# Shaping a nanobody against a cytidyltransferase-like protein

The target is a bacterial protein containing a cytidyltransferase-like domain. Its site spans a helix, nearby strands and the loops beside them.

Target sequence: MSENILVVGVFDLFHVGHLTLLEKSKALGDKLFIIVNGDKMTGEYKRTPYINENDRKRLIEALDIVDEAVISNEFDIKPYIEQFNITKIVHGDDWELNSYMEQIRCTPEYLAAQGCEIVMLPYTQGISTSALIKQIKQS

Starting nanobody, 117 residues numbered sequentially: QVQLVESGGGLVQSGDSLRLSCTASGRTSSIAFMGWYRQAPGKRRELVADISRSGNANYADSVKGRFTISRDNTKDTVYLQMNSLKPEDTAVYYCNAMVKKETPQYWGKGTQVTVSS

Structure prediction before any mutation:
Amino acid sequence: MSENILVVGVFDLFHVGHLTLLEKSKALGDKLFIIVNGDKMTGEYKRTPYINENDRKRLIEALDIVDEAVISNEFDIKPYIEQFNITKIVHGDDWELNSYMEQIRCTPEYLAAQGCEIVMLPYTQGISTSALIKQIKQS
Amino acid sequence: QVQLVESGGGLVQSGDSLRLSCTASGRTSSIAFMGWYRQAPGKRRELVADISRSGNANYADSVKGRFTISRDNTKDTVYLQMNSLKPEDTAVYYCNAMVKKETPQYWGKGTQVTVSS
């Protein structure tokens, strides 16, 4: 049975920390699917990305480890879990699990019914987009 | 299963170097990533460095330029060369391995590194 991995993120100013997360995620399974958070959604809860959603998706799709990427402006990811037969959703352990499930509109019961689990990886990024932005603005 | 054994920790002075080693045993051919995390008292465990089987390394910002991770796949061993050590580097250092298609990760028992001023 194929292990289909999902990672959700903004992926603005793509850097090696993003890449490491995706490589570790791919190592958990057979196929890697990405939801790229859209510009409208991201602008409402965070900041408008510097790189627009279509370019961010194109950059992600260029990675040979990525099987498919889609843009979504919705917090609810259940349609993609079902569409891609997702078996593992990967996130960094910098979030509390129940809070993350609420963010993506998934209950433990729903995930169990889909044969899907959330996998929290130890914090693995060596650089952050926020740190990079601060560095650029100060130079 | 995979078992990890660390070595090389100790007490050193600020500015000194140390080299940590971690050797994996068991089903080691499926190990995709090996790495080092550290935890100081009262603090959250944090990444120091990790390295893929093909040699792609990633480092925490706090150690870039001072620490180097390397991996010898023929010995199933990962090394952490720690140069220009600072008191802030004082922590228990844990070896970590991520096995392909396995959700649980493997951890060593840790080795203490203490850097005095």

Computation, with no measurement, supplies every structure and every verdict on binding. Each candidate is built on the incumbent, the best design so far, and all replacements are in the nanobody.

## The helix and its surroundings

In CDR1, Phe33 rests on the target's helical Glu23 and Lys24; in CDR3, Thr103 rests on its strand residue Val119. Is F33W + T103S a predicted upgrade? Yes, and it becomes the incumbent. Trp33 also covers target Thr20, while Ser103 adds hydrogen bonds to target Lys88 and Glu117. The nanobody's Asn58 switches its hydrogen bond from Thr124 to Thr20, its Lys101 gains a backbone hydrogen bond with Lys88, and its Asp61 releases Gly126. A broader ring and a less crowded hydroxyl may both help.

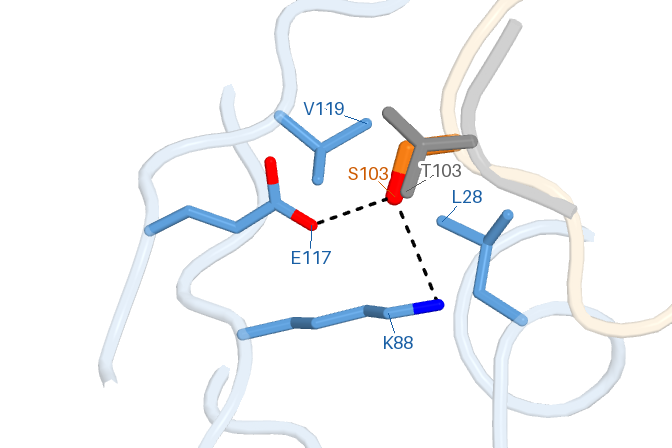
T103S beside Leu28, Lys88, Glu117 and Val119, with the old side chain gray, the new one orange and target residues blue. These views use one predicted model apiece and draw its polar contacts as dashes; the text goes by what most predictions agree on, which may be fewer bonds.

In CDR2, Asn56 and Tyr59 only graze target Glu23 and Ile127, respectively. Does N56Y + Y59F weaken or strengthen predicted binding? It weakens it. Tyr56 brushes target Val16 and Thr20, Phe59 brushes Gln125, and framework Trp107 leaves target Pro122. The rings apparently gain too little to offset that loss.

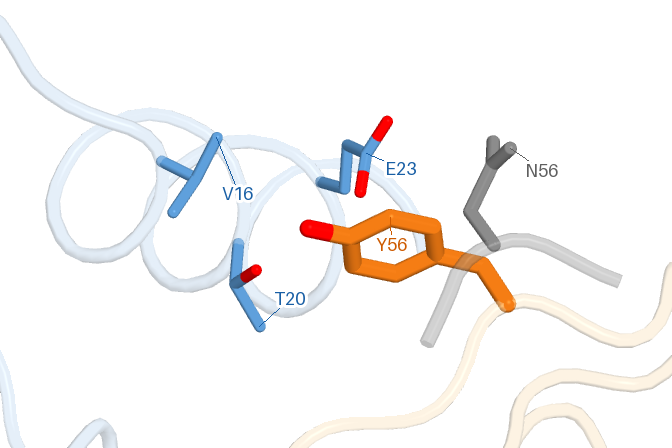
N56Y near target Val16, Thr20 and Glu23.

CDR2's Asp50 forms a salt bridge with target Lys24. CDR3's Lys101 lies along the target's Leu28 and Gly29, pairs with Asp30 and makes backbone hydrogen bonds with Ala27 and Lys88. Does D50W + K101W retain, exceed or fall short of the incumbent's predicted binding? It falls far short, with no reliable placement on the target. Trading both charges for bulky rings is a plausible cause.

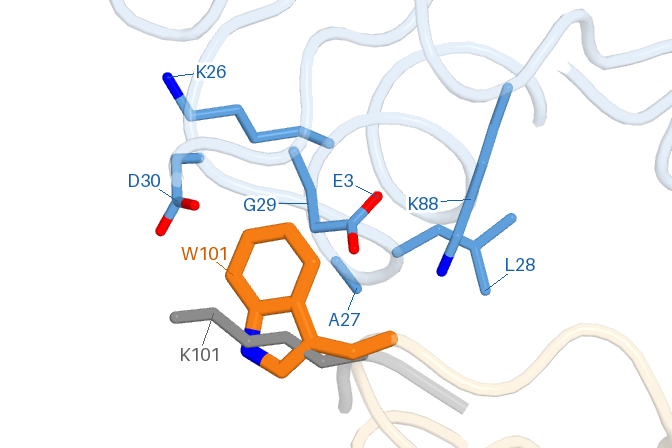
K101W laid onto the earlier pose, near target Glu3, Ala27, Leu28, Asp30 and Lys88.

## CDR3 and the strands

The nanobody's Glu102 scarcely reaches target Leu28. Is E102I expected to enhance or reduce affinity? It is expected to reduce it sharply, leaving no dependable pose. So faint a contact does not explain this; perhaps the loop's shape needs an exposed polar residue here.

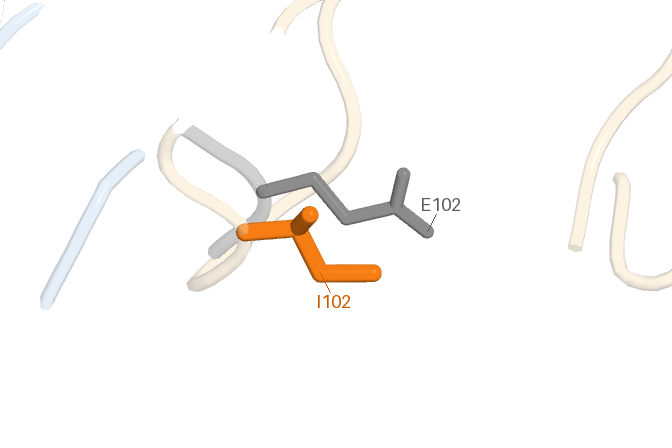
E102I, with no target residue close enough to draw.

The nanobody's Asn56 skims target Glu23, and its Ser103 bonds to Lys88 and Glu117. Is N56S + S103T harmful or helpful in the model? Harmful, apparently. Ser56 has no lasting contact, and Thr103 keeps target Glu117 and Val119 but loses Lys88. Threonine's extra methyl may restrict its hydroxyl, though either replacement could be responsible.

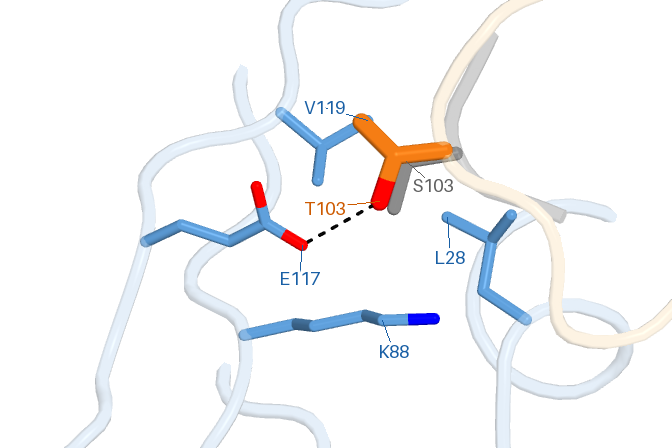
S103T among target Leu28, Lys88, Glu117 and Val119.

## Along the helix and the loop after it

CDR2's Asn58 sits against target Thr20 and hydrogen-bonds to it. Is N58D a predicted upgrade? No, it is a downgrade. Asp58 keeps the bond but leans on target Thr124, while framework Arg44 loses its hydrogen bond to the target's Asp93 backbone and Trp107 leaves Pro122. The added charge may tilt the whole nanobody.

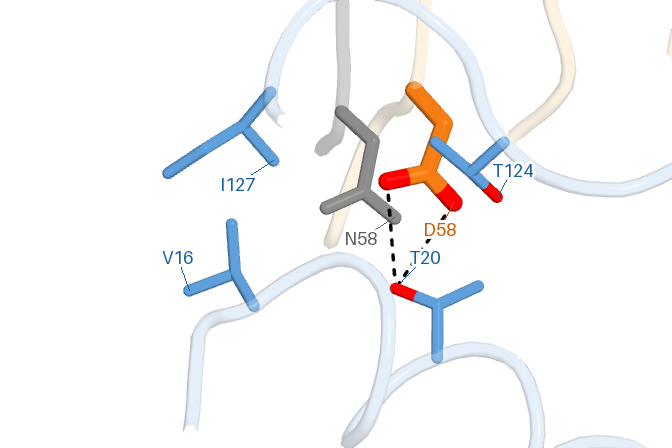
N58D near target Val16, Thr20, Thr124 and Ile127.

CDR3's Lys100 grazes target Ala27, while Ser103 engages Lys88, Glu117 and Val119. Does K100H + S103D weaken or strengthen modelled binding? It weakens it greatly, and no credible complex emerges. Asp103 might repel target Glu117, but His100 is not tested separately.

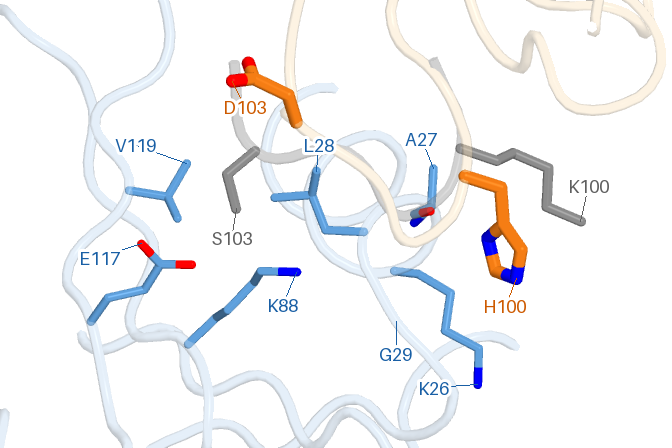
K100H + S103D near target Ala27, Lys88, Glu117 and Val119.

The nanobody's Trp33 covers target Thr20, Glu23 and Lys24. Does W33K retain, exceed or fall short of the incumbent's predicted binding? It falls far short, without a trustworthy pose. Lysine could pair with Glu23, but this patch seems to want the flat surface that phenylalanine and tryptophan offer.

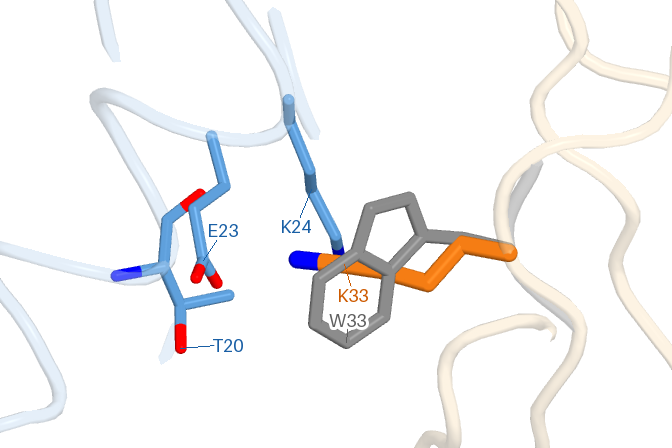
W33K laid onto the earlier pose, beside target Thr20, Glu23 and Lys24.

The nanobody's Asp50 pairs with target Lys24, while CDR3's Pro104 has no regular partner. Is D50E + P104D expected to enhance or reduce affinity? It is expected to enhance it, and this candidate takes over as incumbent. Glu50 keeps the salt bridge, and Asp104 remains free of the target. Longer reach or a more flexible loop might help, but the contacts do not settle why.

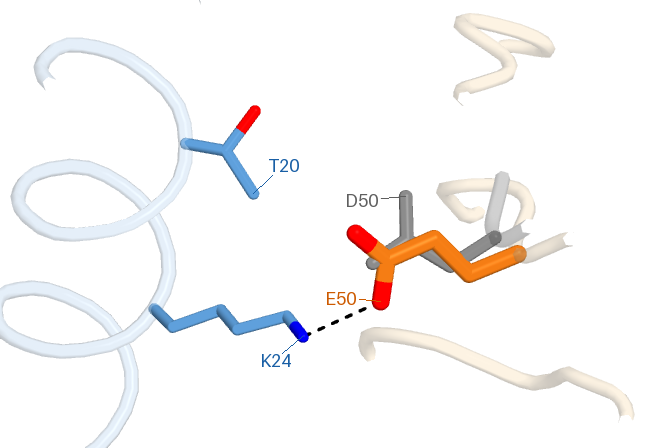
D50E beside target Thr20 and Lys24.

Now the nanobody's Glu50 holds target Lys24, and its Lys101 still pairs with Asp30. Is E50P + K101L harmful or helpful to predicted binding? Very harmful, apparently: the pose becomes uncertain. Neither new residue can form a salt bridge, and proline may distort the nanobody's strand.

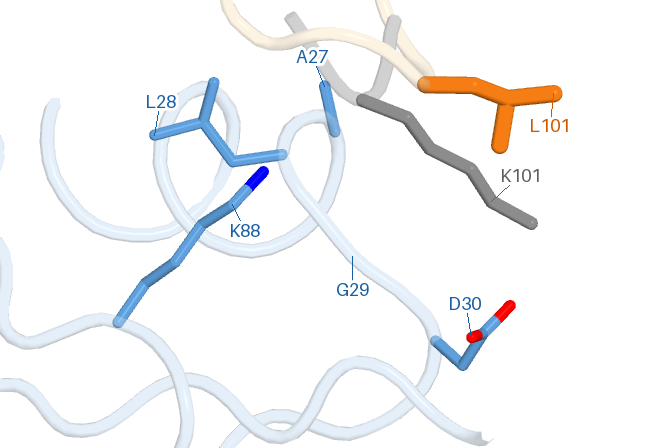
K101L laid onto the earlier pose, near target Ala27, Leu28, Gly29, Asp30 and Lys88.

## Around target Ala27 and Asp30

The nanobody's Lys100 brushes target Ala27, and Lys101 runs along Leu28 and Gly29 to Asp30. Is K100Y + K101I a predicted upgrade? No, it is a steep downgrade, with no convincing pose. Isoleucine offers Asp30 no polar partner, though Tyr100 may share the blame.

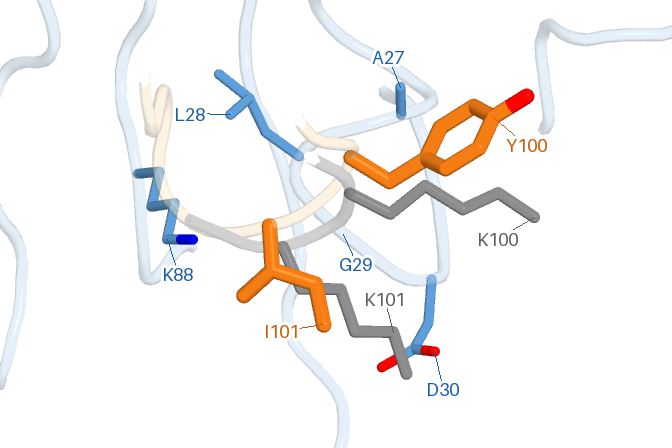
K100Y + K101I laid onto the earlier pose, near target Ala27, Leu28, Asp30 and Lys88.

Consider the nanobody's Lys101 alone, with its salt bridge to target Asp30. Does K101Y weaken or strengthen predicted binding? It strengthens it, giving a new incumbent. Tyr101 preserves the backbone bonds with target Ala27 and Lys88, lies against Glu3, Leu28, Gly29 and Asp30, and hydrogen-bonds to Asp30. Positive charge is evidently dispensable here; broad packing with a polar tip seems to serve better.

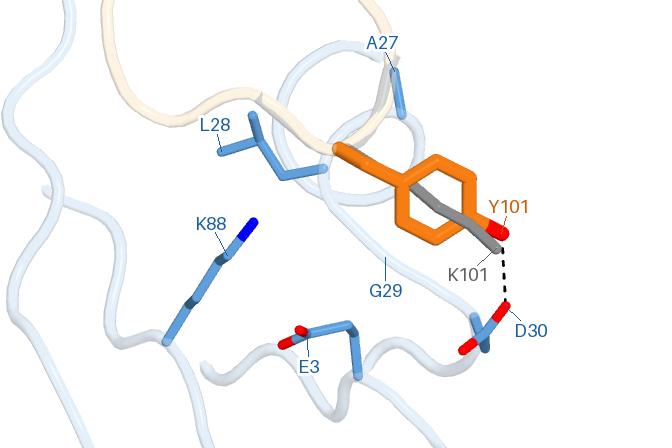
K101Y among target Glu3, Ala27, Leu28, Gly29, Asp30 and Lys88.

The nanobody's Tyr101 bonds to target Asp30, while Ser103 now bonds only to Glu117 and rests on Val119. Does Y101F + S103Y retain, exceed or fall short of the incumbent's predicted binding? It falls far short, and the model cannot place it reliably. The missing hydroxyl at 101, crowding at 103, or both could account for this.

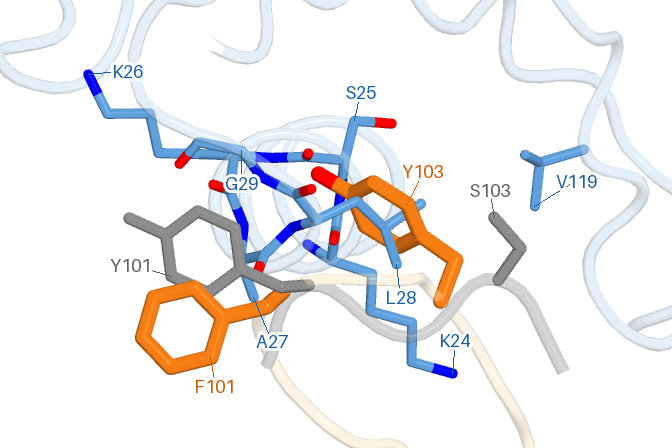
Y101F + S103Y laid onto the earlier pose, near target Lys24, Ala27, Leu28, Gly29 and Val119.

## The margins and the helix

CDR1's Ser30 makes no consistent contact, and CDR3's Lys100 just reaches target Ala27. Is S30D + K100R expected to enhance or reduce affinity? Neither is expected, so the incumbent stays. The nanobody's Asp30 remains unengaged and Arg100 grazes Ala27, suggesting room for modest polar replacements at these margins.

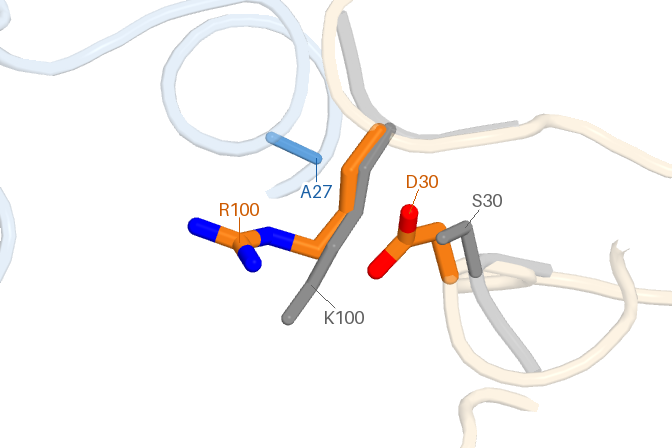
S30D + K100R, with target Ala27 drawn.

The nanobody's Glu50 pairs with target Lys24, and CDR3's Gln105 rests on Pro122. Is E50Q + Q105M harmful or helpful in the model? Severely harmful, apparently, with no well-defined pose. Glutamine keeps glutamate's size without its charge, which points to the salt bridge, although Met105 may contribute.

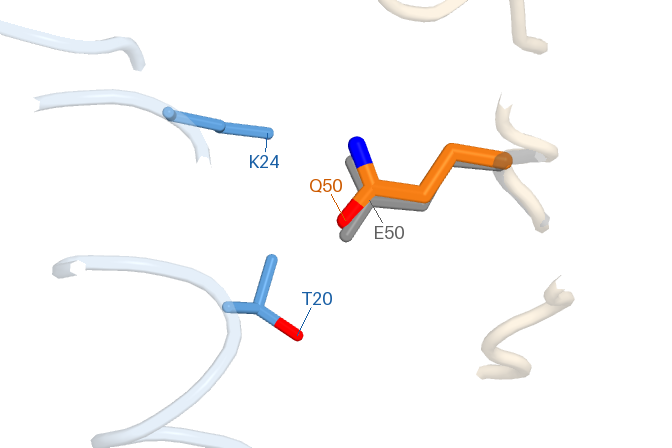
E50Q laid onto the earlier pose, beside target Thr20 and Lys24.

## What the target wants

The best design carries F33W + D50E + K101Y + T103S + P104D. It has a confidently modelled interface and is predicted to bind far better than the start.

Final sequence: QVQLVESGGGLVQSGDSLRLSCTASGRTSSIAWMGWYRQAPGKRRELVAEISRSGNANYADSVKGRFTISRDNTKDTVYLQMNSLKPEDTAVYYCNAMVKYESDQYWGKGTQVTVSS

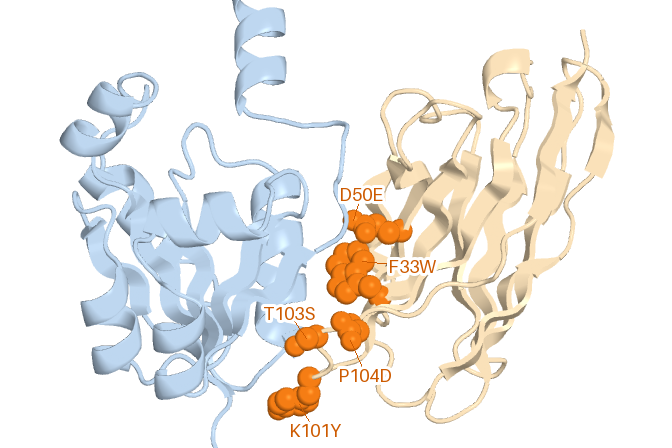
The final complex, with the target pale blue, the nanobody pale orange and side chains differing from the start as orange spheres.

Against the target's helix, the predictions favor an aromatic ring at nanobody position 33, an acid at 50 facing Lys24, and neutral Asn58 facing Thr20. In CDR3, they favor tyrosine at 101, covering the target's loop and bonding to Asp30, and a small hydroxyl side chain at 103 beside Glu117. The nanobody's Met98, Leu47, Tyr37, Gln105 and Trp107 complete the interface: the first on target Lys24 and Leu28, the second on Thr124, and the rest on Pro122.

The predictions disfavor lysine at 33, aspartate at 58 and isoleucine at 102, each tested alone. Less certainly, because these replacements come in pairs, they argue against losing the charge at 50, placing rings at 100, using a largely nonpolar side chain at 101, or putting bulk or an acid at 103.